# Nanobody design against a thioesterase domain-containing protein

The target is a thioesterase domain-containing protein from Betaproteobacteria.

Target sequence: MLGAMLDDVTAVLVTATLEPGAFCATLSLNTSFLAPAGVGTLNGRASFERRGANICNVRGEIWQGDTLVASAAAVCMVRRPRQAAAQVRPDR

Starting nanobody, numbered sequentially along the chain: QVQLQESGGGLVQPGGSLRLSCAASGTIDPYALLGWYRQAPGKERELVASIKGKHPVAYAESVEGRFTISRDNVKNTLYLQMNSLKPEDTAMYYCRDDDLGSWGQGTQVTVSS

Backbone model:
């Protein structure tokens, strides 16, 4: 559950920087579970550790209030299909 | 091919509110990862908020507590409720379905006294 959220959170950060039709493909996601989550809202955050033209290293975090519940180190590959507007990403 | 159309932008004073809508031309996967993004002049596009299904995933720190993302799967519409608007929220706002790689054309939000 939290792993899938971390994958989404890191992907939307990279996506914001992309031209139309390009998308982020997660190559690896290394997660750490740091505290139990209670009832209530979780919020994801992401930041670049390194931003390359084709490969990005992204830190993802899940917070509940002031508690860091989980984090991840993601490696994302930027995919730039020739007719990207017509393509559908696998598994998403 | 599903297309997205943003609406609801406009000129508003600091402290005001706007509700942005993103209408889809067809059915969007009810579990799709959707998002609102914004780009101010001379700046890089940034994430504002994202949602998967009906569950918000992320808000940018600068909008957390002020903006709310939601969706209506029956109407195939994504929303962004923007409260307590500030001049730094001025930007072109775009919606996107990350699974389809689709972007809308954008709607301008201008916050100025």
């Amino acid at each position: 559950m939290l792993g899938a959220m971390l994958d989404d959170v890191t992907a939307v950060l990279v996506t914001a920087t992309l031209e139309p039709g390009a998308f982020c493909a997660t190559l690896s996601l290394n997660t750490s579970f740091l505290a139990p989550a209670g009832v209530g809202t979780l919020n994801g955050r992401a930041s670049f550790e390194r931003r390359g033209a084709n490969i990005c290293n992204v830190r993802g975090e899940i917070w509940q209030g002031d508690t860091l519940v989980a984090s991840a180190a993601a490696v994302c590959m930027v995919r730039r299909p020739r007719q990207a507007a017509a393509q559908v990403r696998p598994d998403r | 091919q599903v297309q997205l159309q943003e609406s609801g932008g406009g000129l508003v004073q600091p402290g005001g509110s706007l509700r942005l809508s993103c209408a889809a031309s067809g059915t969007i996967d009810p579990y799709a990862l959707l998002g609102w993004y914004r780009q101010a002049p001379g700046k890089e596009r940034e994430l504002v908020a994202s949602i998967k299904g009906k569950h918000p995933v992320a808000y940018a720190e600068s909008v957390e507590g002020r903006f709310t993302i939601s969706r209506d799967n029956v109407k195939n519409t994504l929303y962004l409720q923007m409260n307590s608007l500030k001049p730094e929220d001025t930007a072109m706002y775009y919606c996107r379905d990350d699974d389809l790689g689709s972007w809308g054309q954008g709607t301008q939000v201008t916050v100025s006294s």

All structures, and all verdicts on whether binding rises, falls or holds, are computed rather than measured.

## 1. V57W/A58L

Both substitutions are in the binder's CDR2. V57 rests against target V9 and makes a main-chain hydrogen bond with target G44, which A58 also touches. For V57W/A58L, the model expects binding to fall sharply from that of the starting design, which remains the incumbent (the best design so far). The variant cannot be placed reliably on the target. Added bulk may crowd this close backbone pairing, though either substitution could be responsible.

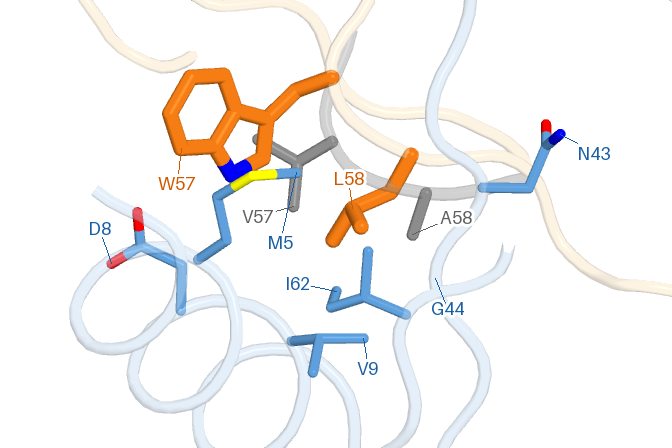
V57W/A58L near target V9, N43 and G44, with old side chains in gray, new ones in orange and target residues in blue. Only one of the repeated predictions is pictured each time, with dashes for its possible hydrogen bonds; only those that persist from model to model count as bonds in the text.

## 2. Y59F

Y59, in CDR2, hydrogen-bonds to target N43 through its backbone. When Y59F removes the ring hydroxyl, predicted binding goes down, and the incumbent stays. F59 keeps the bond to N43, so the contacts do not explain the drop.

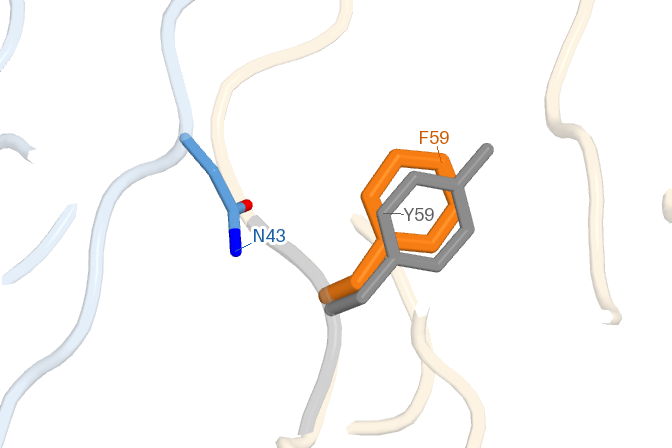
Y59F beside target N43.

## 3. G101P

G101, in CDR3, only grazes target loop residue G21. The binder with G101P is predicted to bind much more avidly than the incumbent, and replaces it. P101 sits against G21 and forms a main-chain hydrogen bond with it, while binder W103 gains a bond to the backbone of target L18. Proline probably helps by adding nonpolar surface, and may also steady the loop.

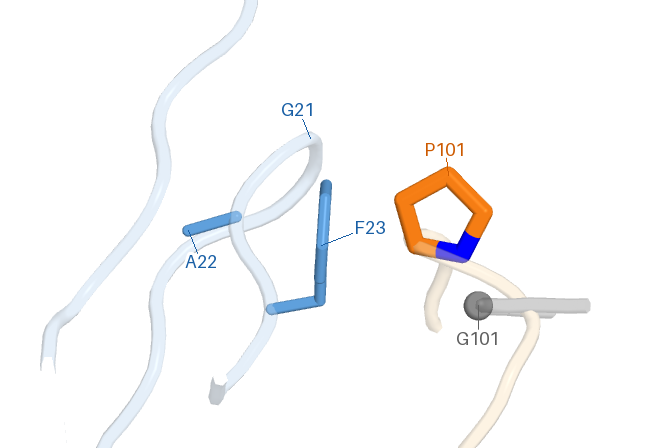
G101P with target G21, A22 and F23.

## 4. L33Y/D98I

L33, in CDR1, lies against D8 and V12 on a target helix, and D98, in CDR3, hydrogen-bonds to target T15. For L33Y/D98I, the model expects binding to fall steeply, so the G101P design stays. No trustworthy pose emerges. Tyrosine may be too large for the space against the helix, and isoleucine cannot make aspartate's side-chain bond, but the two effects cannot be separated.

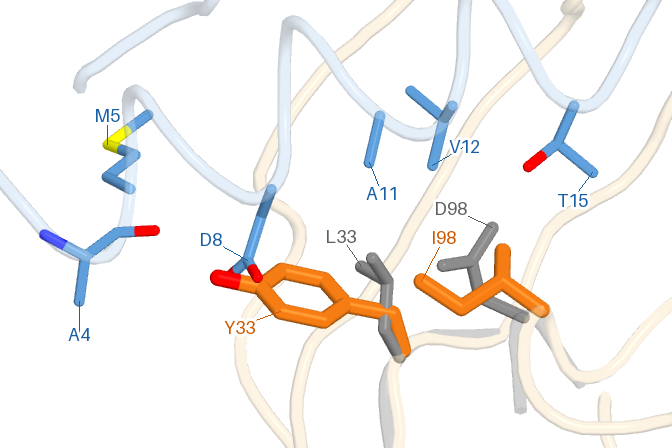
L33Y/D98I overlaid on the incumbent's pose, near target D8, V12 and T15.

## 5. L33Y/P56F

L33Y, at the contact with target D8 and V12, is now paired with a substitution at CDR2 residue P56, which just brushes target L42. Predicted binding goes far down, and neither substitution is kept. The binding mode is again uncertain. L33Y is common to this variant and the previous one, which casts suspicion on it without isolating it.

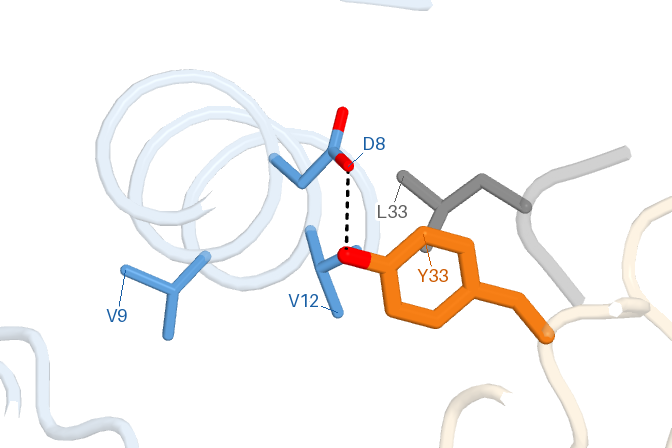
L33Y among target D8, V9 and V12.

## 6. V57Y/D98V

In the incumbent, V57 touches target M5 and V9 and pairs with the G44 backbone, while D98 bonds to target T15. The binder with V57Y/D98V is expected to bind less avidly than the incumbent, and is set aside.

Y57 keeps valine's contacts and also reaches target D8, so an aromatic ring can fit here. V98 gives up the T15 bond and touches target V12. Elsewhere, binder Y37 gains a bond to the V12 backbone, but binder R45 leaves target A16 and binder E64 loses its bond to target N43. These losses may outweigh the gains.

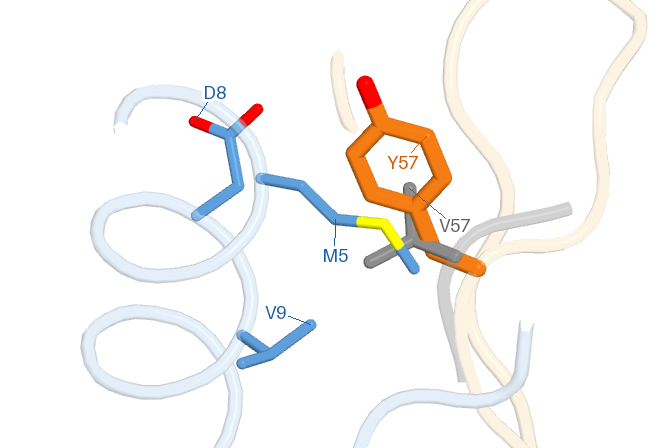
V57Y next to target M5, D8 and V9.

## 7. R96M

R96, at the start of CDR3, leans on target T15 and hydrogen-bonds to the backbone of target A22. For R96M, the model expects binding to fall a long way, leaving the incumbent in place. M96 still touches T15 but loses the A22 bond, and a new bond from binder R45 to the target L18 backbone does not compensate. A long nonpolar chain seems insufficient here without a positive, hydrogen-bonding tip.

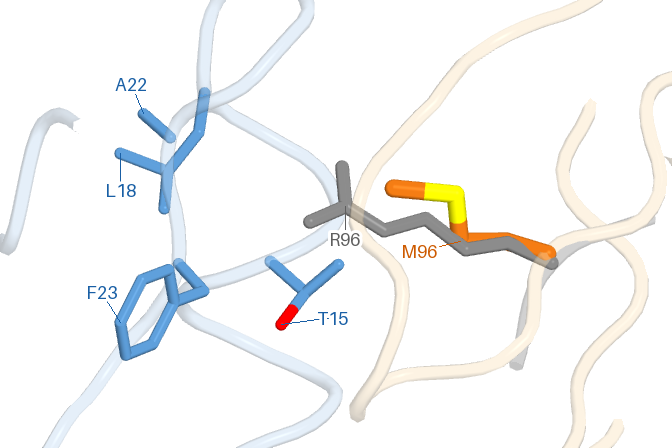
R96M with target T15, L18, A22 and F23.

## 8. A58H/R96V

A58 sits against target G44, and R96 contacts target T15 and A22. With A58H/R96V, computed binding goes down heavily, and the incumbent stands. The variant has no dependable placement. Valine, like methionine, lacks arginine's charge, while histidine adds bulk beside the target strand. Either could account for the result.

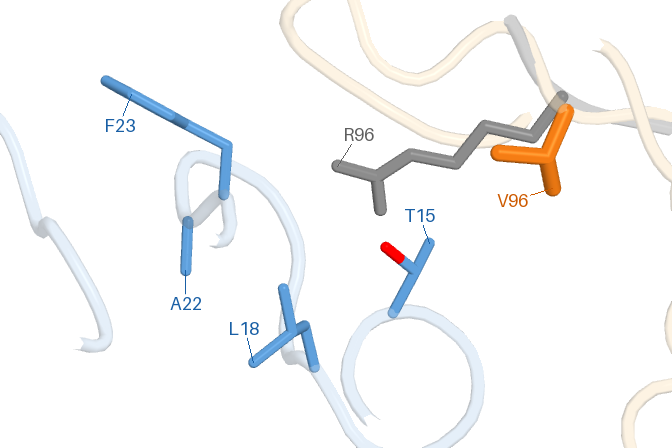
R96V overlaid on the incumbent's pose, near target T15, L18, A22 and F23.

## 9. P56F/P101D

P56 has only marginal contact with target L42, whereas P101 touches target G21 and bonds to its backbone. The binder with P56F/P101D is predicted to bind far less avidly than the incumbent, and is dropped. Its position on the target is unresolved. Aspartate may be a poor replacement for proline's nonpolar ring, but P56F has now appeared in two poorly placed variants and could also be the cause.

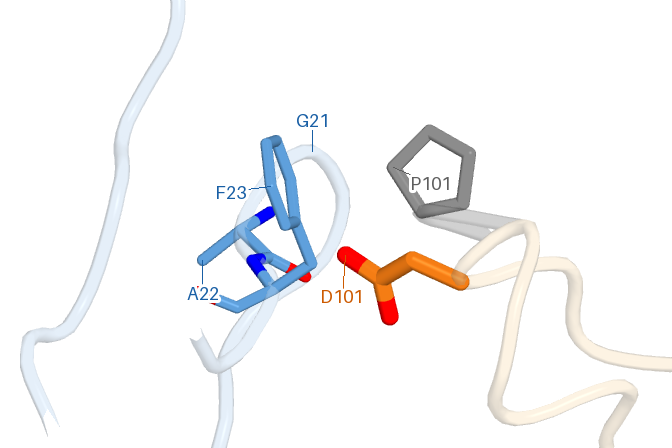
P101D overlaid on the incumbent's pose, beside target G21, A22 and F23.

## 10. A58N

This variant changes only A58, the small CDR2 residue facing target G44. For A58N, the model expects binding to fall sharply, so alanine stays. This substitution alone is enough to leave the complex without a credible pose. Leucine, histidine and asparagine differ in chemistry but are all larger than alanine, which suggests there is little room where CDR2 meets the target strand.

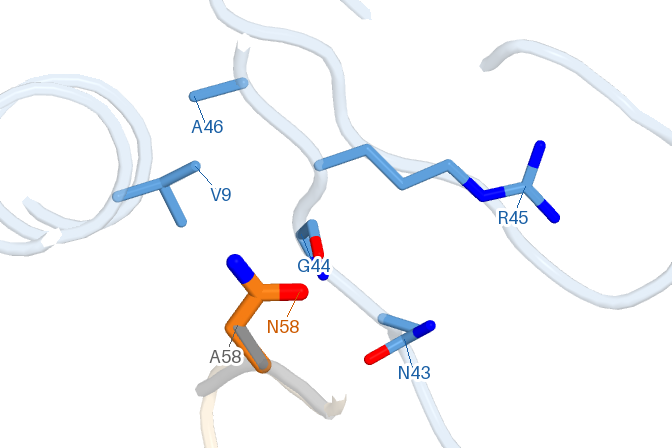
A58N overlaid on the incumbent's pose, near target N43, G44 and R45.

## 11. R96K/P101L

Both positions are in CDR3, where R96 contacts target T15 and the A22 backbone, and P101 contacts target G21. With R96K/P101L, predicted binding goes up, and this variant becomes the incumbent.

K96 keeps the positive charge and the T15 contact, though not the A22 bond. L101 retains the G21 interactions, reaches target F23, and nestles against Q87, V88 and R89 in the target's C-terminal tail, pairing with the Q87 backbone. Binder D98 trades its T15 bond for a salt bridge with R89, binder D99 pairs with the R89 backbone, and binder Q1 meets Q87. Binder W103 loses its bond to target L18.

Leucine plausibly supplies a hydrophobic core around which the tail settles, although the gain belongs to the two substitutions together.

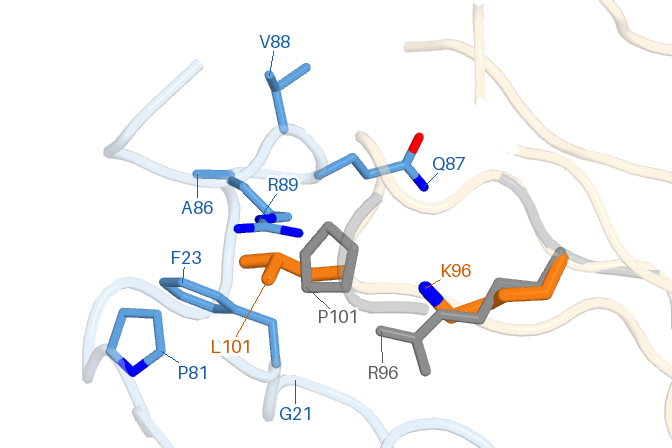
R96K/P101L with target G21, F23, Q87, V88 and R89.

## 12. L100E

L100, in CDR3, rests against V88 in the target's tail. The binder with L100E is expected to bind less avidly than the incumbent, and is not kept. E100 only skims target Q87 and V88, though binder E64 gains a salt bridge with target R45 elsewhere. A charged side chain is probably a poor partner for valine.

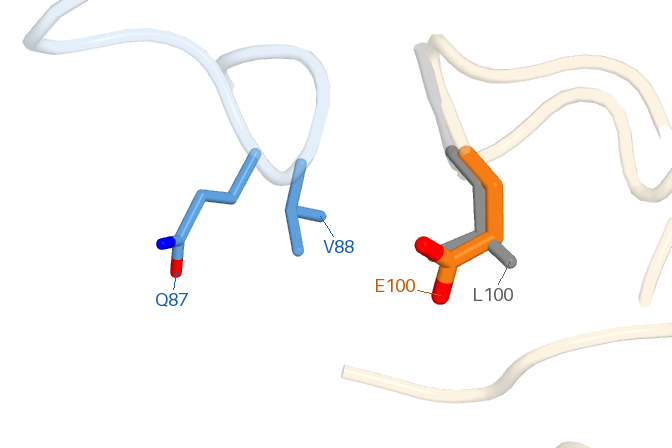
L100E beside target Q87 and V88.

## 13. L100P

Proline now replaces the leucine that contacts target V88. For L100P, the model expects binding to fall, and the incumbent is unchanged. P100 instead touches target G21 and F23 and pairs with the G21 backbone. Binder Q1, K96 and D98 lose their interactions with target Q87, T15 and R89, respectively. Proline appears to shift CDR3 and loosen its hold on the tail, so being nonpolar is not enough.

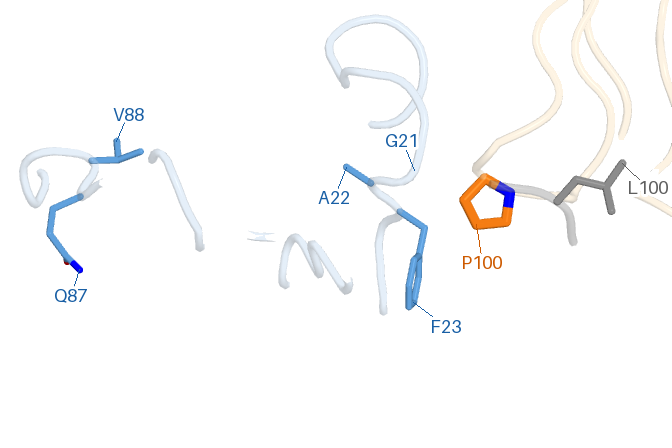
L100P with target G21, F23, Q87 and V88.

## 14. L101K

L101 links target G21 and F23 with tail residues Q87, V88 and R89. With L101K, predicted binding goes down steeply, so leucine stays. K101 keeps only the G21 interactions. Binder D98 loses its salt bridges to target R89 and R92 and returns to T15, and binder Q1 leaves Q87. Lysine's charge probably suits neither the nonpolar contacts nor the nearby arginines.

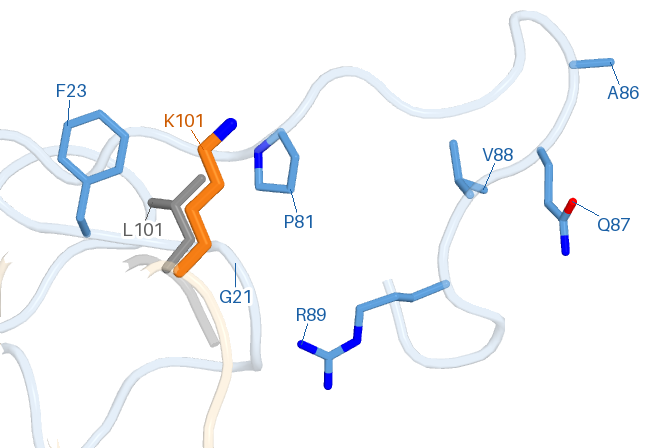
L101K among target G21, F23, Q87, V88 and R89.

## 15. D98N/L101E

D98 forms salt bridges with target R89 and R92 and bonds to R89 through its backbone, while L101 lies between target F23 and the tail. The binder with D98N/L101E is predicted to bind much less avidly than the incumbent, and is discarded.

N98 bonds to target T15 instead, and E101 holds only G21. Binder Q1 and D99 lose their links to Q87 and R89, and binder E44 leaves target T17. The variant removes both a charge pairing and a hydrophobic contact, and either loss could release the tail.

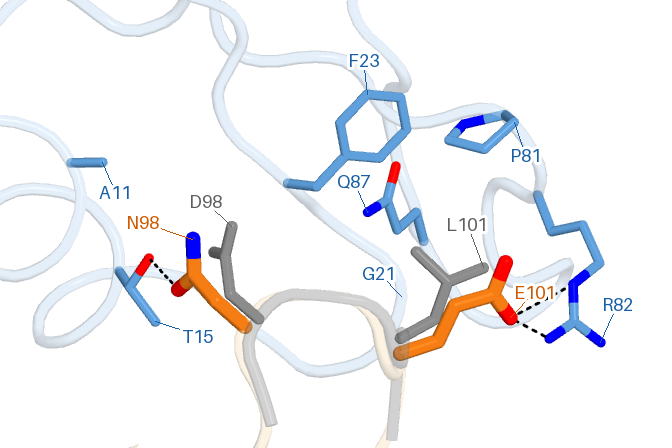
D98N/L101E near target T15, G21, F23 and Q87.

## 16. L101Q

Glutamine puts a neutral, polar side chain where L101 meets target G21, F23 and the tail. For L101Q, the model expects binding to fall markedly, and the incumbent remains. Q101 preserves only the main-chain bond with G21. As with lysine, binder D98 leaves target R89 and R92 for T15, and binder Q1 loses Q87. Since an uncharged residue does the same damage, the likely common cause is the loss of leucine's hydrophobic side chain.

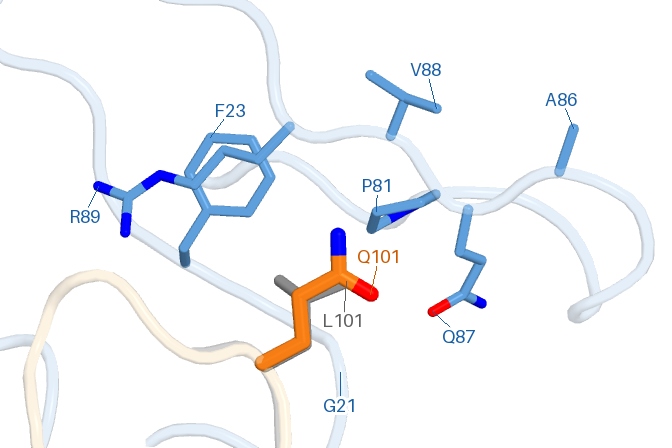
L101Q among target G21, F23, Q87, V88 and R89.

## 17. Y59F

Y59F is tested again, now alongside K96 and L101, with Y59 still bonded to target N43 through its backbone. Predicted binding stays roughly where it was, and the incumbent keeps its tyrosine. F59 retains the bond, which needs no hydroxyl. The contacts do not show why the same substitution fared worse in the starting design.

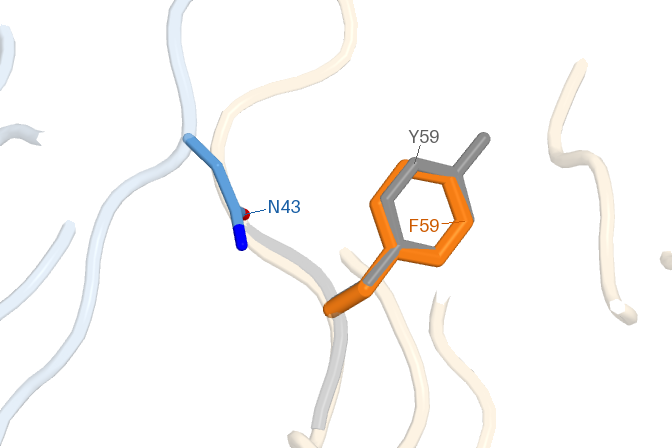
Y59F next to target N43.

## 18. L100S

Serine puts a small polar side chain in place of L100, the partner of target V88. The binder with L100S is expected to bind less avidly than the incumbent, and is not adopted. S100 loses V88 and makes only glancing contact with target Q87. Together with glutamate and proline, this suggests that the position needs leucine's nonpolar reach.

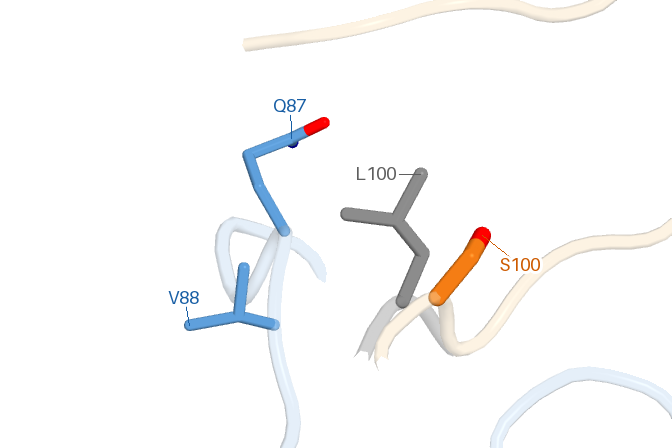
L100S beside target Q87 and V88.

## The best design and what the target favors

The best design is variant 11, which differs from the start by R96K/G101L. It is predicted to bind far better than the starting nanobody, with a confidently modelled interface.

Final sequence: QVQLQESGGGLVQPGGSLRLSCAASGTIDPYALLGWYRQAPGKERELVASIKGKHPVAYAESVEGRFTISRDNVKNTLYLQMNSLKPEDTAMYYCKDDDLLSWGQGTQVTVSS

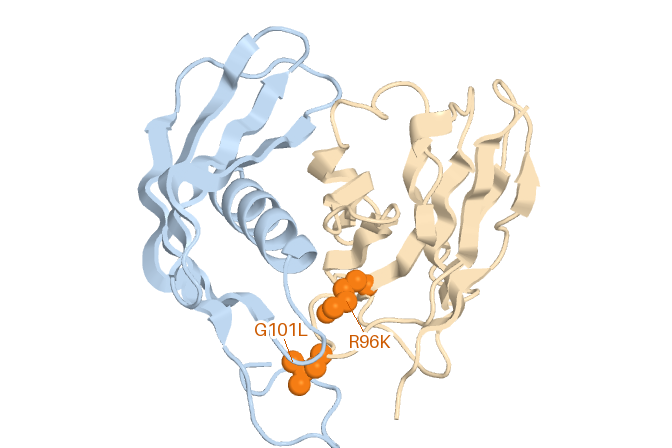
The whole final complex, with the target in pale blue, the binder in pale orange and side chains that differ from the start as orange spheres.

The predictions favor a CDR3 that holds both the target's G21 loop and its tail. Leucine at binder position 101 appears central, joining target G21 and F23 to Q87, V88 and R89, and L100 adds contact with V88. Acidic D98 and D99 complement the tail's arginines. Position 96, beside target T15, seems to need a positive side chain, though lysine is never tested alone.

CDR2 is best served by a small residue at 58 and by preserving the backbone bonds from V57 to target G44 and from Y59 to target N43. Binder L33, Y37, L47 and S50 cover the helical surface from target D8 to A16, while binder K52 and E44 form salt bridges with target D8 and R51.

The predictions argue against polar or charged residues at 100 and 101, proline at 100, enlarging A58 and removing the charge at 96. Aromatic substitutions at 33, 56 and 57 and replacements of D98 also appear unfavorable, but that evidence comes only from paired substitutions.